Researcher: The target is the flagellar protein FliJ from Clostridium, possibly just one domain of it: MKGFKFKLQKLLDIRMDKEEQCKVVFQTAQNEKKLTEDTLNNFKNQYVKYREPKREDSIIEKKIKNNYLNILNIRIRDTEVELKEKEEVVEERRIELITTQVERKTVEILKDKRKDEFIKMQDKLEQNFIDELALYSYIRKLERR

The starting binder is a 63-residue minibinder: MDEDDEEVLEEFKELMKLFKKEASDIAKDYPNSPGGSPDVKKIIKRFKKDFAEFAEQIMEEEK

Predicted structure:
Amino acid sequence: MKGFKFKLQKLLDIRMDKEEQCKVVFQTAQNEKKLTEDTLNNFKNQYVKYREPKREDSIIEKKIKNNYLNILNIRIRDTEVELKEKEEVVEERRIELITTQVERKTVEILKDKRKDEFIKMQDKLEQNFIDELALYSYIRKLERR
Amino acid sequence: MDEDDEEVLEEFKELMKLFKKEASDIAKDYPNSPGGSPDVKKIIKRFKKDFAEFAEQIMEEEK
């Protein structure tokens, strides 16, 4: 709107930039969680695949499979801990994003309010000017007669 | 002290009033969850801190 200046425009610009930064950080945290989930699912799938002993397996083959299953159990347990940590980070980033969104929205609401006030003031001044011209024209007409 | 500083302060007061309303409205729309629903008091406290820091930066810049 022509002539309107918002006193806190710098604040709005900073909050918009902060919000965008928080969106990227939140998306990064979500992607990191997804990678950990995929790793965990892969280990769990491998555990299910190898936990059934086959009658054809030699004693040595059974020992190798059991050793691998023990390794998988350790990796699954460690990955589950990591996933819980990633879930906590995602939740922290979600709250940060929501907070920045509320902050930005609040500043925008104030800006919109001040813009509406400015428009109403400009409309009033324009009407007053039009009324003044009409009065002047009427007075000139009376004076001629 | 300064007329421009007083106007900025009044705008921050209006902004805080609006923020408290918006934070309360958002809290009403969020369902409670066992993992952690948004805490409106935390959001308001963080917002107050952030705007106080911003106000200090603006006042320092104008000096």

What is the site like?

Modeller: It is mostly helical, running from target E91 to E117, with a patch near the N-terminus. Greasy side chains sit among charged ones. The binder has two helices joined by a loop and starts without a reliable pose. All structures and binding effects here are computed, not measured, and may be mistaken.

Researcher: What does E11Y+F19Y+F54W do to the binder?

Modeller: It ranks worse. Positions 11 and 19 on the first helix and 54 on the second all gain bulk, but neither version docks convincingly, so contacts cannot explain the drop.

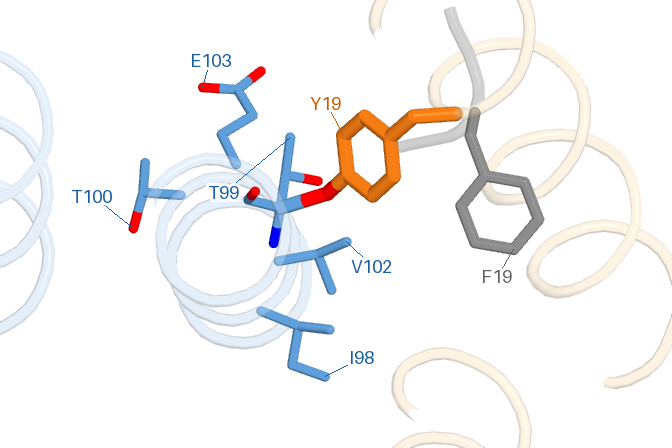
F19Y near target I98, T99, V102 and E103, with the old binder laid onto the new pose; the old side chain is gray, the new one orange and the target's residues blue. Dashes in these pictures mark polar contacts in a single prediction; the discussion ignores those that don't recur across predictions.

Researcher: And E11Q+L15E+F47Y?

Modeller: This ranks worse too. It removes one charge, puts another in place of a leucine and adds a hydroxyl to a ring. The pose stays uncertain, leaving the cause unclear.

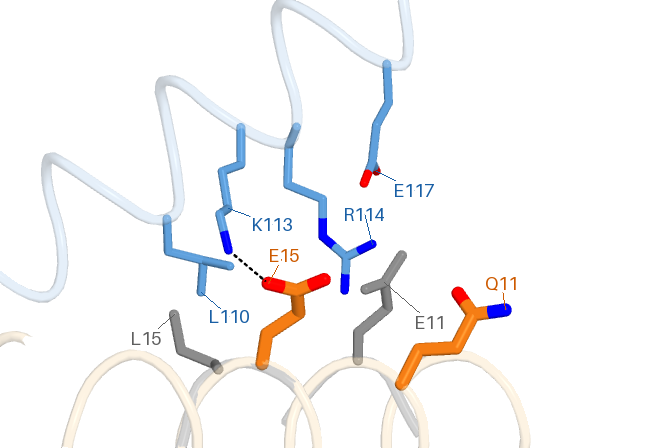
L15E and E11Q near target L110, K113, R114 and E117, with the old binder laid onto the new pose.

Researcher: How about R46K, on the second helix?

Modeller: The ranking is about the same. The positive charge is kept, and the binder still finds no definite position.

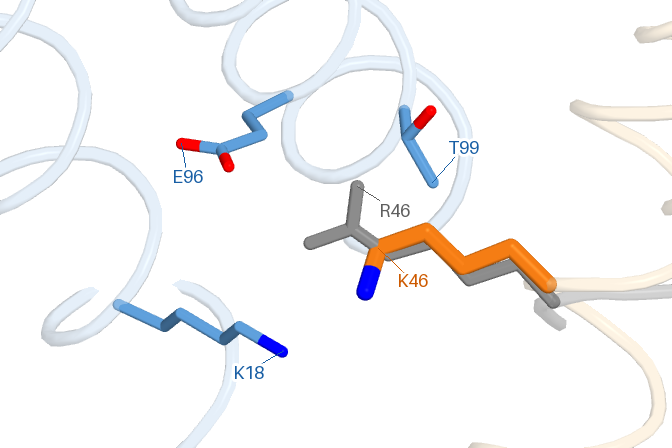
R46K with target K18, E96 and T99.

Researcher: What comes of E14Q+I43M+F51Y?

Modeller: Again it ranks about level. These fairly conservative replacements leave the docking unresolved.

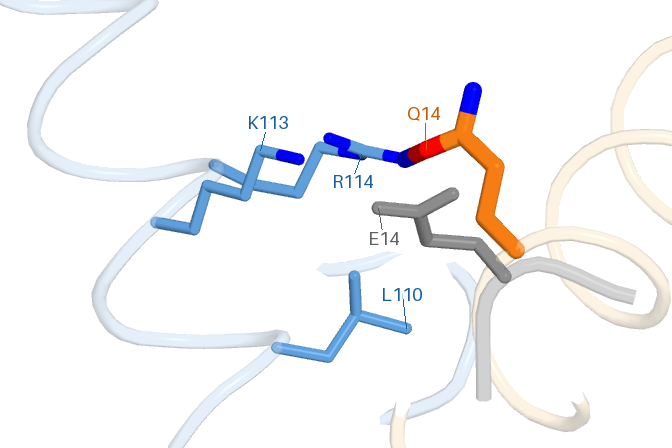
E14Q with target L110, K113 and R114.

Researcher: And E11D+F19H+E22K+D50G?

Modeller: That ranks worse. Glycine tends to weaken helices and histidine is less hydrophobic than phenylalanine, but there are no dependable contacts to test either explanation. The starting sequence remains the working design.

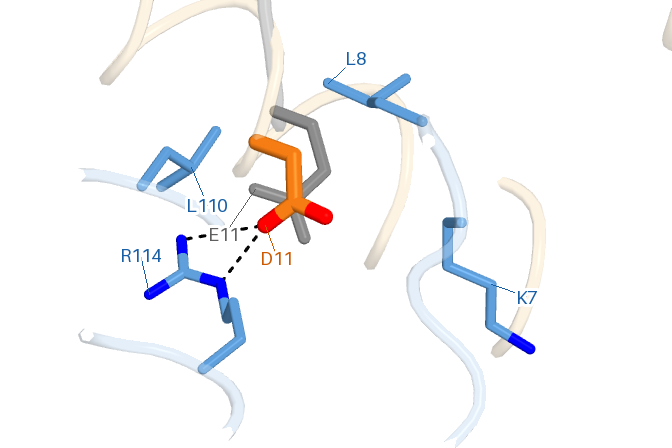
E11D with target K7, L8, L110 and R114.

Researcher: What about E22V, on the first helix?

Modeller: It ranks better and becomes the working design. A credible pose appears, with binder V22 grazing target V102, T106 and I109. The contact is light, so the benefit may lie largely in taking a charge away from a mostly nonpolar patch.

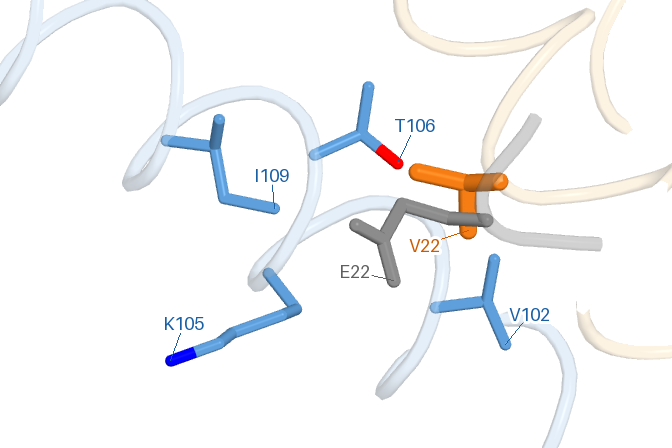
E22V with target V102, K105, T106 and I109.

Researcher: How does E14D+P38R+E61I+E62L fare?

Modeller: The set ranks better and is carried forward. Binder E14 only brushes target L110, K113 and R114, whereas the shorter D14 forms a salt bridge with R114. On the second helix, position 61 trades a salt bridge with target K10 for packing against K10 and L11. Positions 38, in the loop, and 62 make no lasting contact before or after.

Elsewhere, binder D39 pairs with target R94 but nears the like-charged E91, and some packing on target T99 and V102 is lost. No single replacement can take the credit.

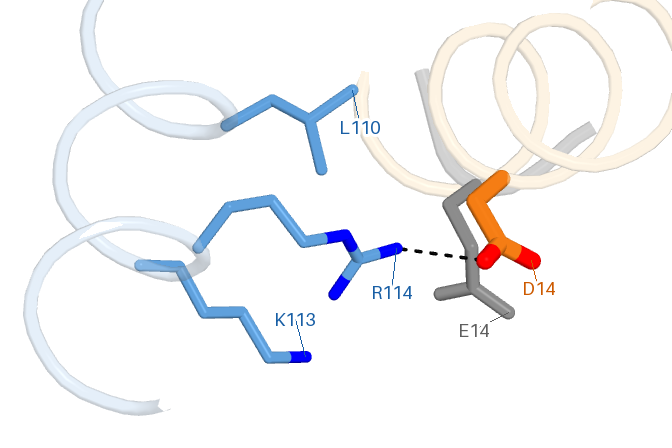
E14D with target L110, K113 and R114.

Researcher: What happens with I26A+D50A+F54L?

Modeller: It ranks far better, giving a new working design. Binder D50 presses against target E103, acid against acid, and A50 removes that repulsion while lightly touching T99 and E103. Binder F54 rests on target R15 and E103, but L54 has no steady partner. A26, like the isoleucine before it, skims target V102, and now I98 too.

Binder F19 and V22 settle onto target V102, and binder Y30 hydrogen-bonds to target E91, though binder L15, L18 and F19 each give up some other packing. Charge relief and smaller side chains plausibly let the helices seat better, but this step cannot separate the two.

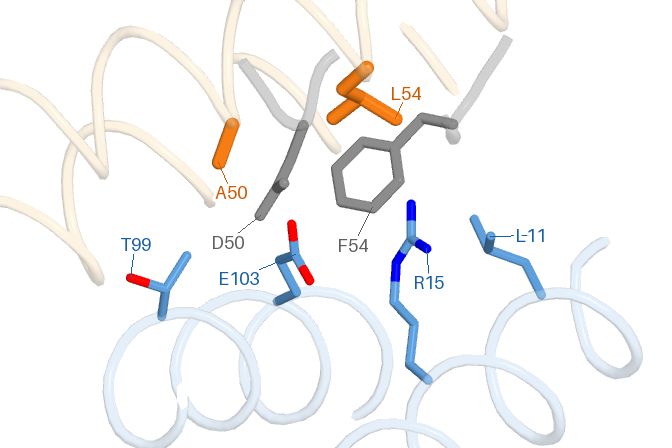
D50A and F54L with target L11, R15, T99 and E103.

Researcher: And E11Y+V22Y+A26L?

Modeller: This ranks far worse, and the pose is no longer trustworthy. Binder E11 loses the charge that pairs with target R114. V22 and A26 both face target V102, where larger side chains may not fit.

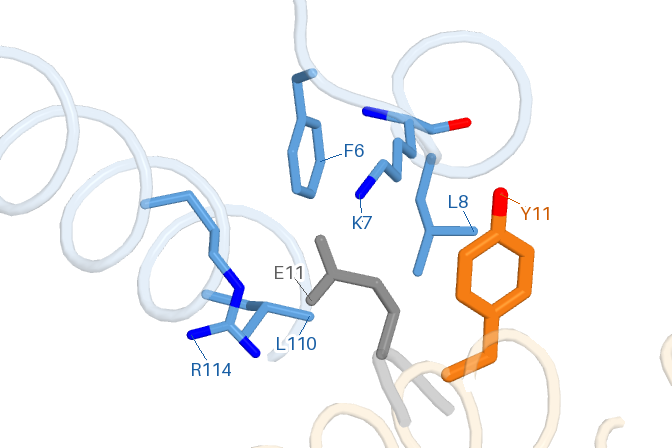
E11Y near target K7, L8, L110 and R114, with the variant laid onto the earlier design's pose.

Researcher: What does I43L do?

Modeller: The ranking hardly moves, so the working design keeps I43. Either side chain packs on target I95 and I98, although binder Y30 loses its packing on I95. This hydrophobic spot seems to accept both shapes.

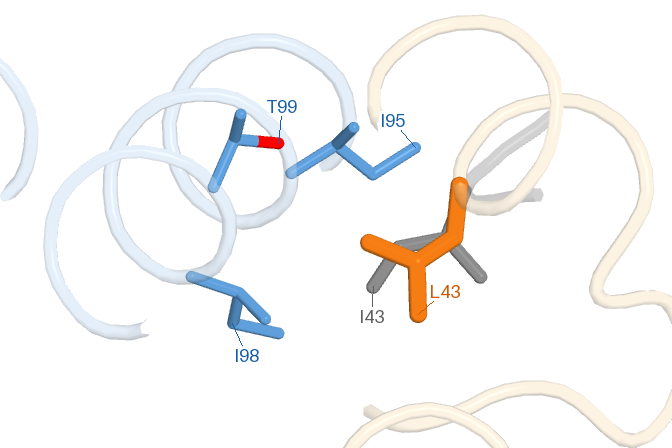
I43L with target I95, I98 and T99.

Researcher: How about L18K+A26F+G35W+R46H?

Modeller: It ranks far worse, with no reliable docking. Lysine puts a charge where binder L18 covers target I109 and L110. Large rings replace A26 and the loop's G35, which just reaches target R94. Histidine is unlikely to keep binder R46's salt bridge to target E96 and its packing on I95 and T99, although it would ease repulsion from target K18. Any of these could be responsible.

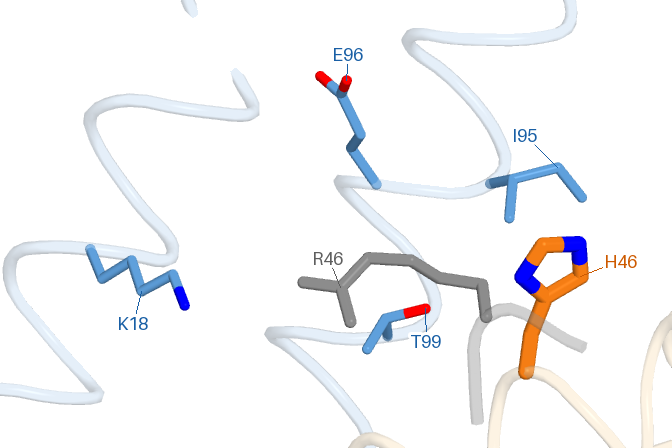
R46H with target K18, I95, E96 and T99.

Researcher: And E11D+Y30I+I43F?

Modeller: The design ranks far worse, though a pose survives. Binder D11 keeps the salt bridge to target R114 but loses glutamate's packing on L8 and R114. I30 makes no steady contact, giving up tyrosine's hydrogen bond to target E91 and its packing on I95 and I98.

Position 43 moves from target I95 and I98 to I98 and V102, while binder F47 loses I98, T99 and V102, so the new ring may be displacing it. New contacts from binder D14 and F19 do not make up the difference.

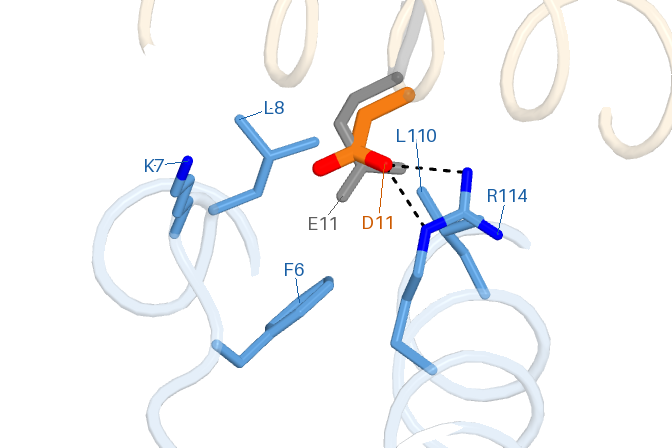
E11D with target K7, L8, L110 and R114.

Researcher: What follows from E11R+A26L+F47Y?

Modeller: Far worse is the ranking, and the pose becomes uncertain. Binder R11 would face target R114 with the same charge, position 26 grows, and Y47 brings a hydroxyl to where phenylalanine packs on target I98, T99 and V102. Each is a plausible cost.

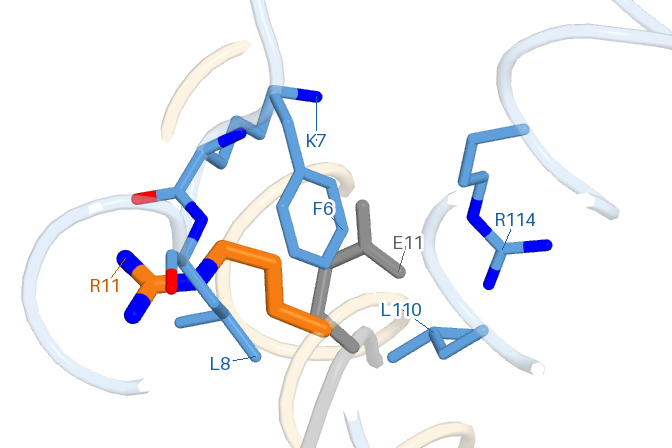
E11R near target K7, L8, L110 and R114, with the variant laid onto the earlier design's pose.

Researcher: What about E7Y+V22Y+A23V+A26W?

Modeller: It also ranks far worse and fails to dock convincingly. Binder Y7 cannot form glutamate's salt bridge with target K7. The other replacements all enlarge first-helix residues facing target V102, which suggests crowding. Every variant that enlarges A26 loses the pose, though always alongside other replacements.

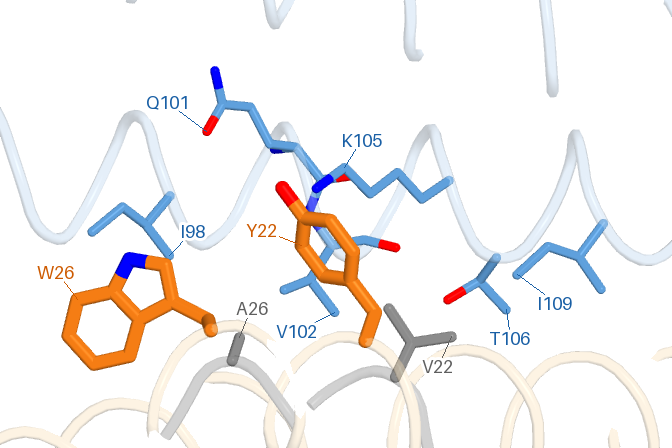
V22Y and A26W near target I98, V102, K105 and I109, with the variant laid onto the earlier design's pose.

Researcher: And E11K?

Modeller: It ranks far worse. Binder E11 packs on target L8 and R114 and forms a salt bridge with the latter, and this one replacement is enough to unsettle the whole pose. The likely cause is a positive charge beside R114, which fits the result with arginine too.

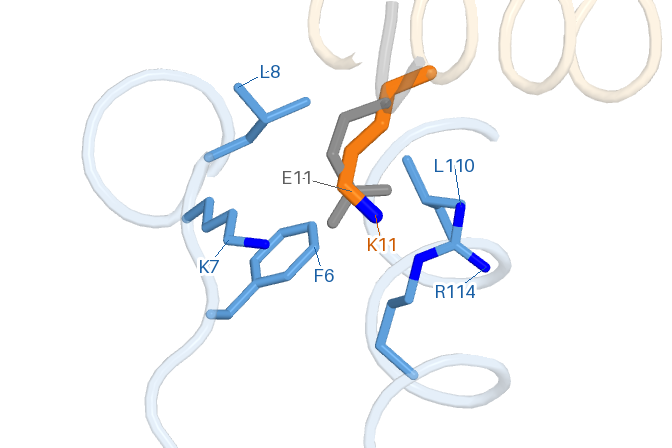
E11K near target K7, L8, L110 and R114, with the variant laid onto the earlier design's pose.

Researcher: How does E11L+L18I+I43L do?

Modeller: It ranks better and becomes the working design. Binder L11 gives up the contacts with target L8 and R114 and packs on L110, so an acid is not essential here. Binder I18 keeps target I109 and L110 and adds T106, while L43 stays on I95 and I98.

Binder D14 gains packing and a salt bridge with target K113, though it approaches the acidic E117. Binder L15 loses target V107 and L110, and binder E7 stops packing on target K7. Since I43L alone changes little, the gain probably comes from position 11, position 18 or both.

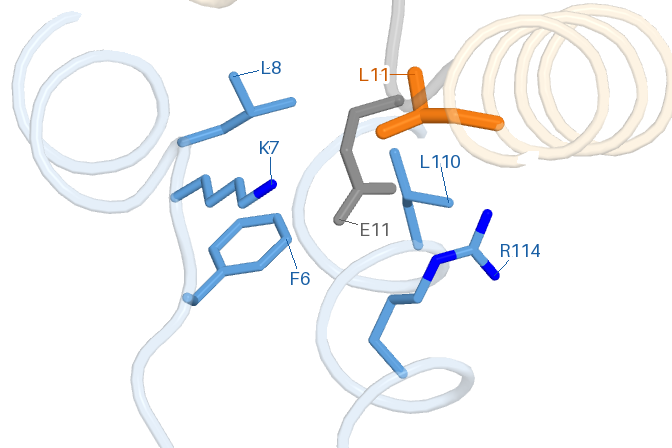
E11L with target K7, L8, L110 and R114.

Researcher: Which design is best overall?

Modeller: The one from that step. It ranks far better than the start and has a confidently predicted interface: MDEDDEEVLELFKDLMKIFKKVASDAAKDYPNSPGGSRDVKKLIKRFKKAFAELAEQIMEILK

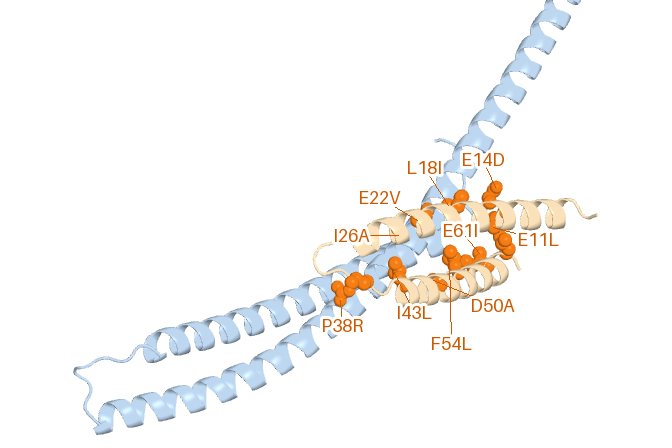
The whole final complex, with the target pale blue, the binder pale orange and side chains that differ from the start as orange spheres.

Researcher: So what does this target want from a binder?

Modeller: The predictions favor hydrophobic cover along its helix from I95 to L110. Binder Y30, L43 and F47 gather around target I98, with the tyrosine also hydrogen-bonding to E91. Binder F19 and V22 cover target V102, and binder L11, L15 and I18 take the stretch from T106 to L110. Binder I58 and I61 add nonpolar packing on target L8 and L11.

Polar partners belong around the edges: binder E7 for target K7, D14 for K113 and R114, R46 for E92, and Q57 for R15.

The predictions also favor small, uncharged residues at binder positions 22, 26 and 50. The clearest thing to avoid is a positive charge at binder position 11. With less certainty, because those replacements come in groups, they argue against bulk at 22 and 26, a charge at 18, a ring at 43, an acid at 50 and the loss of Y30.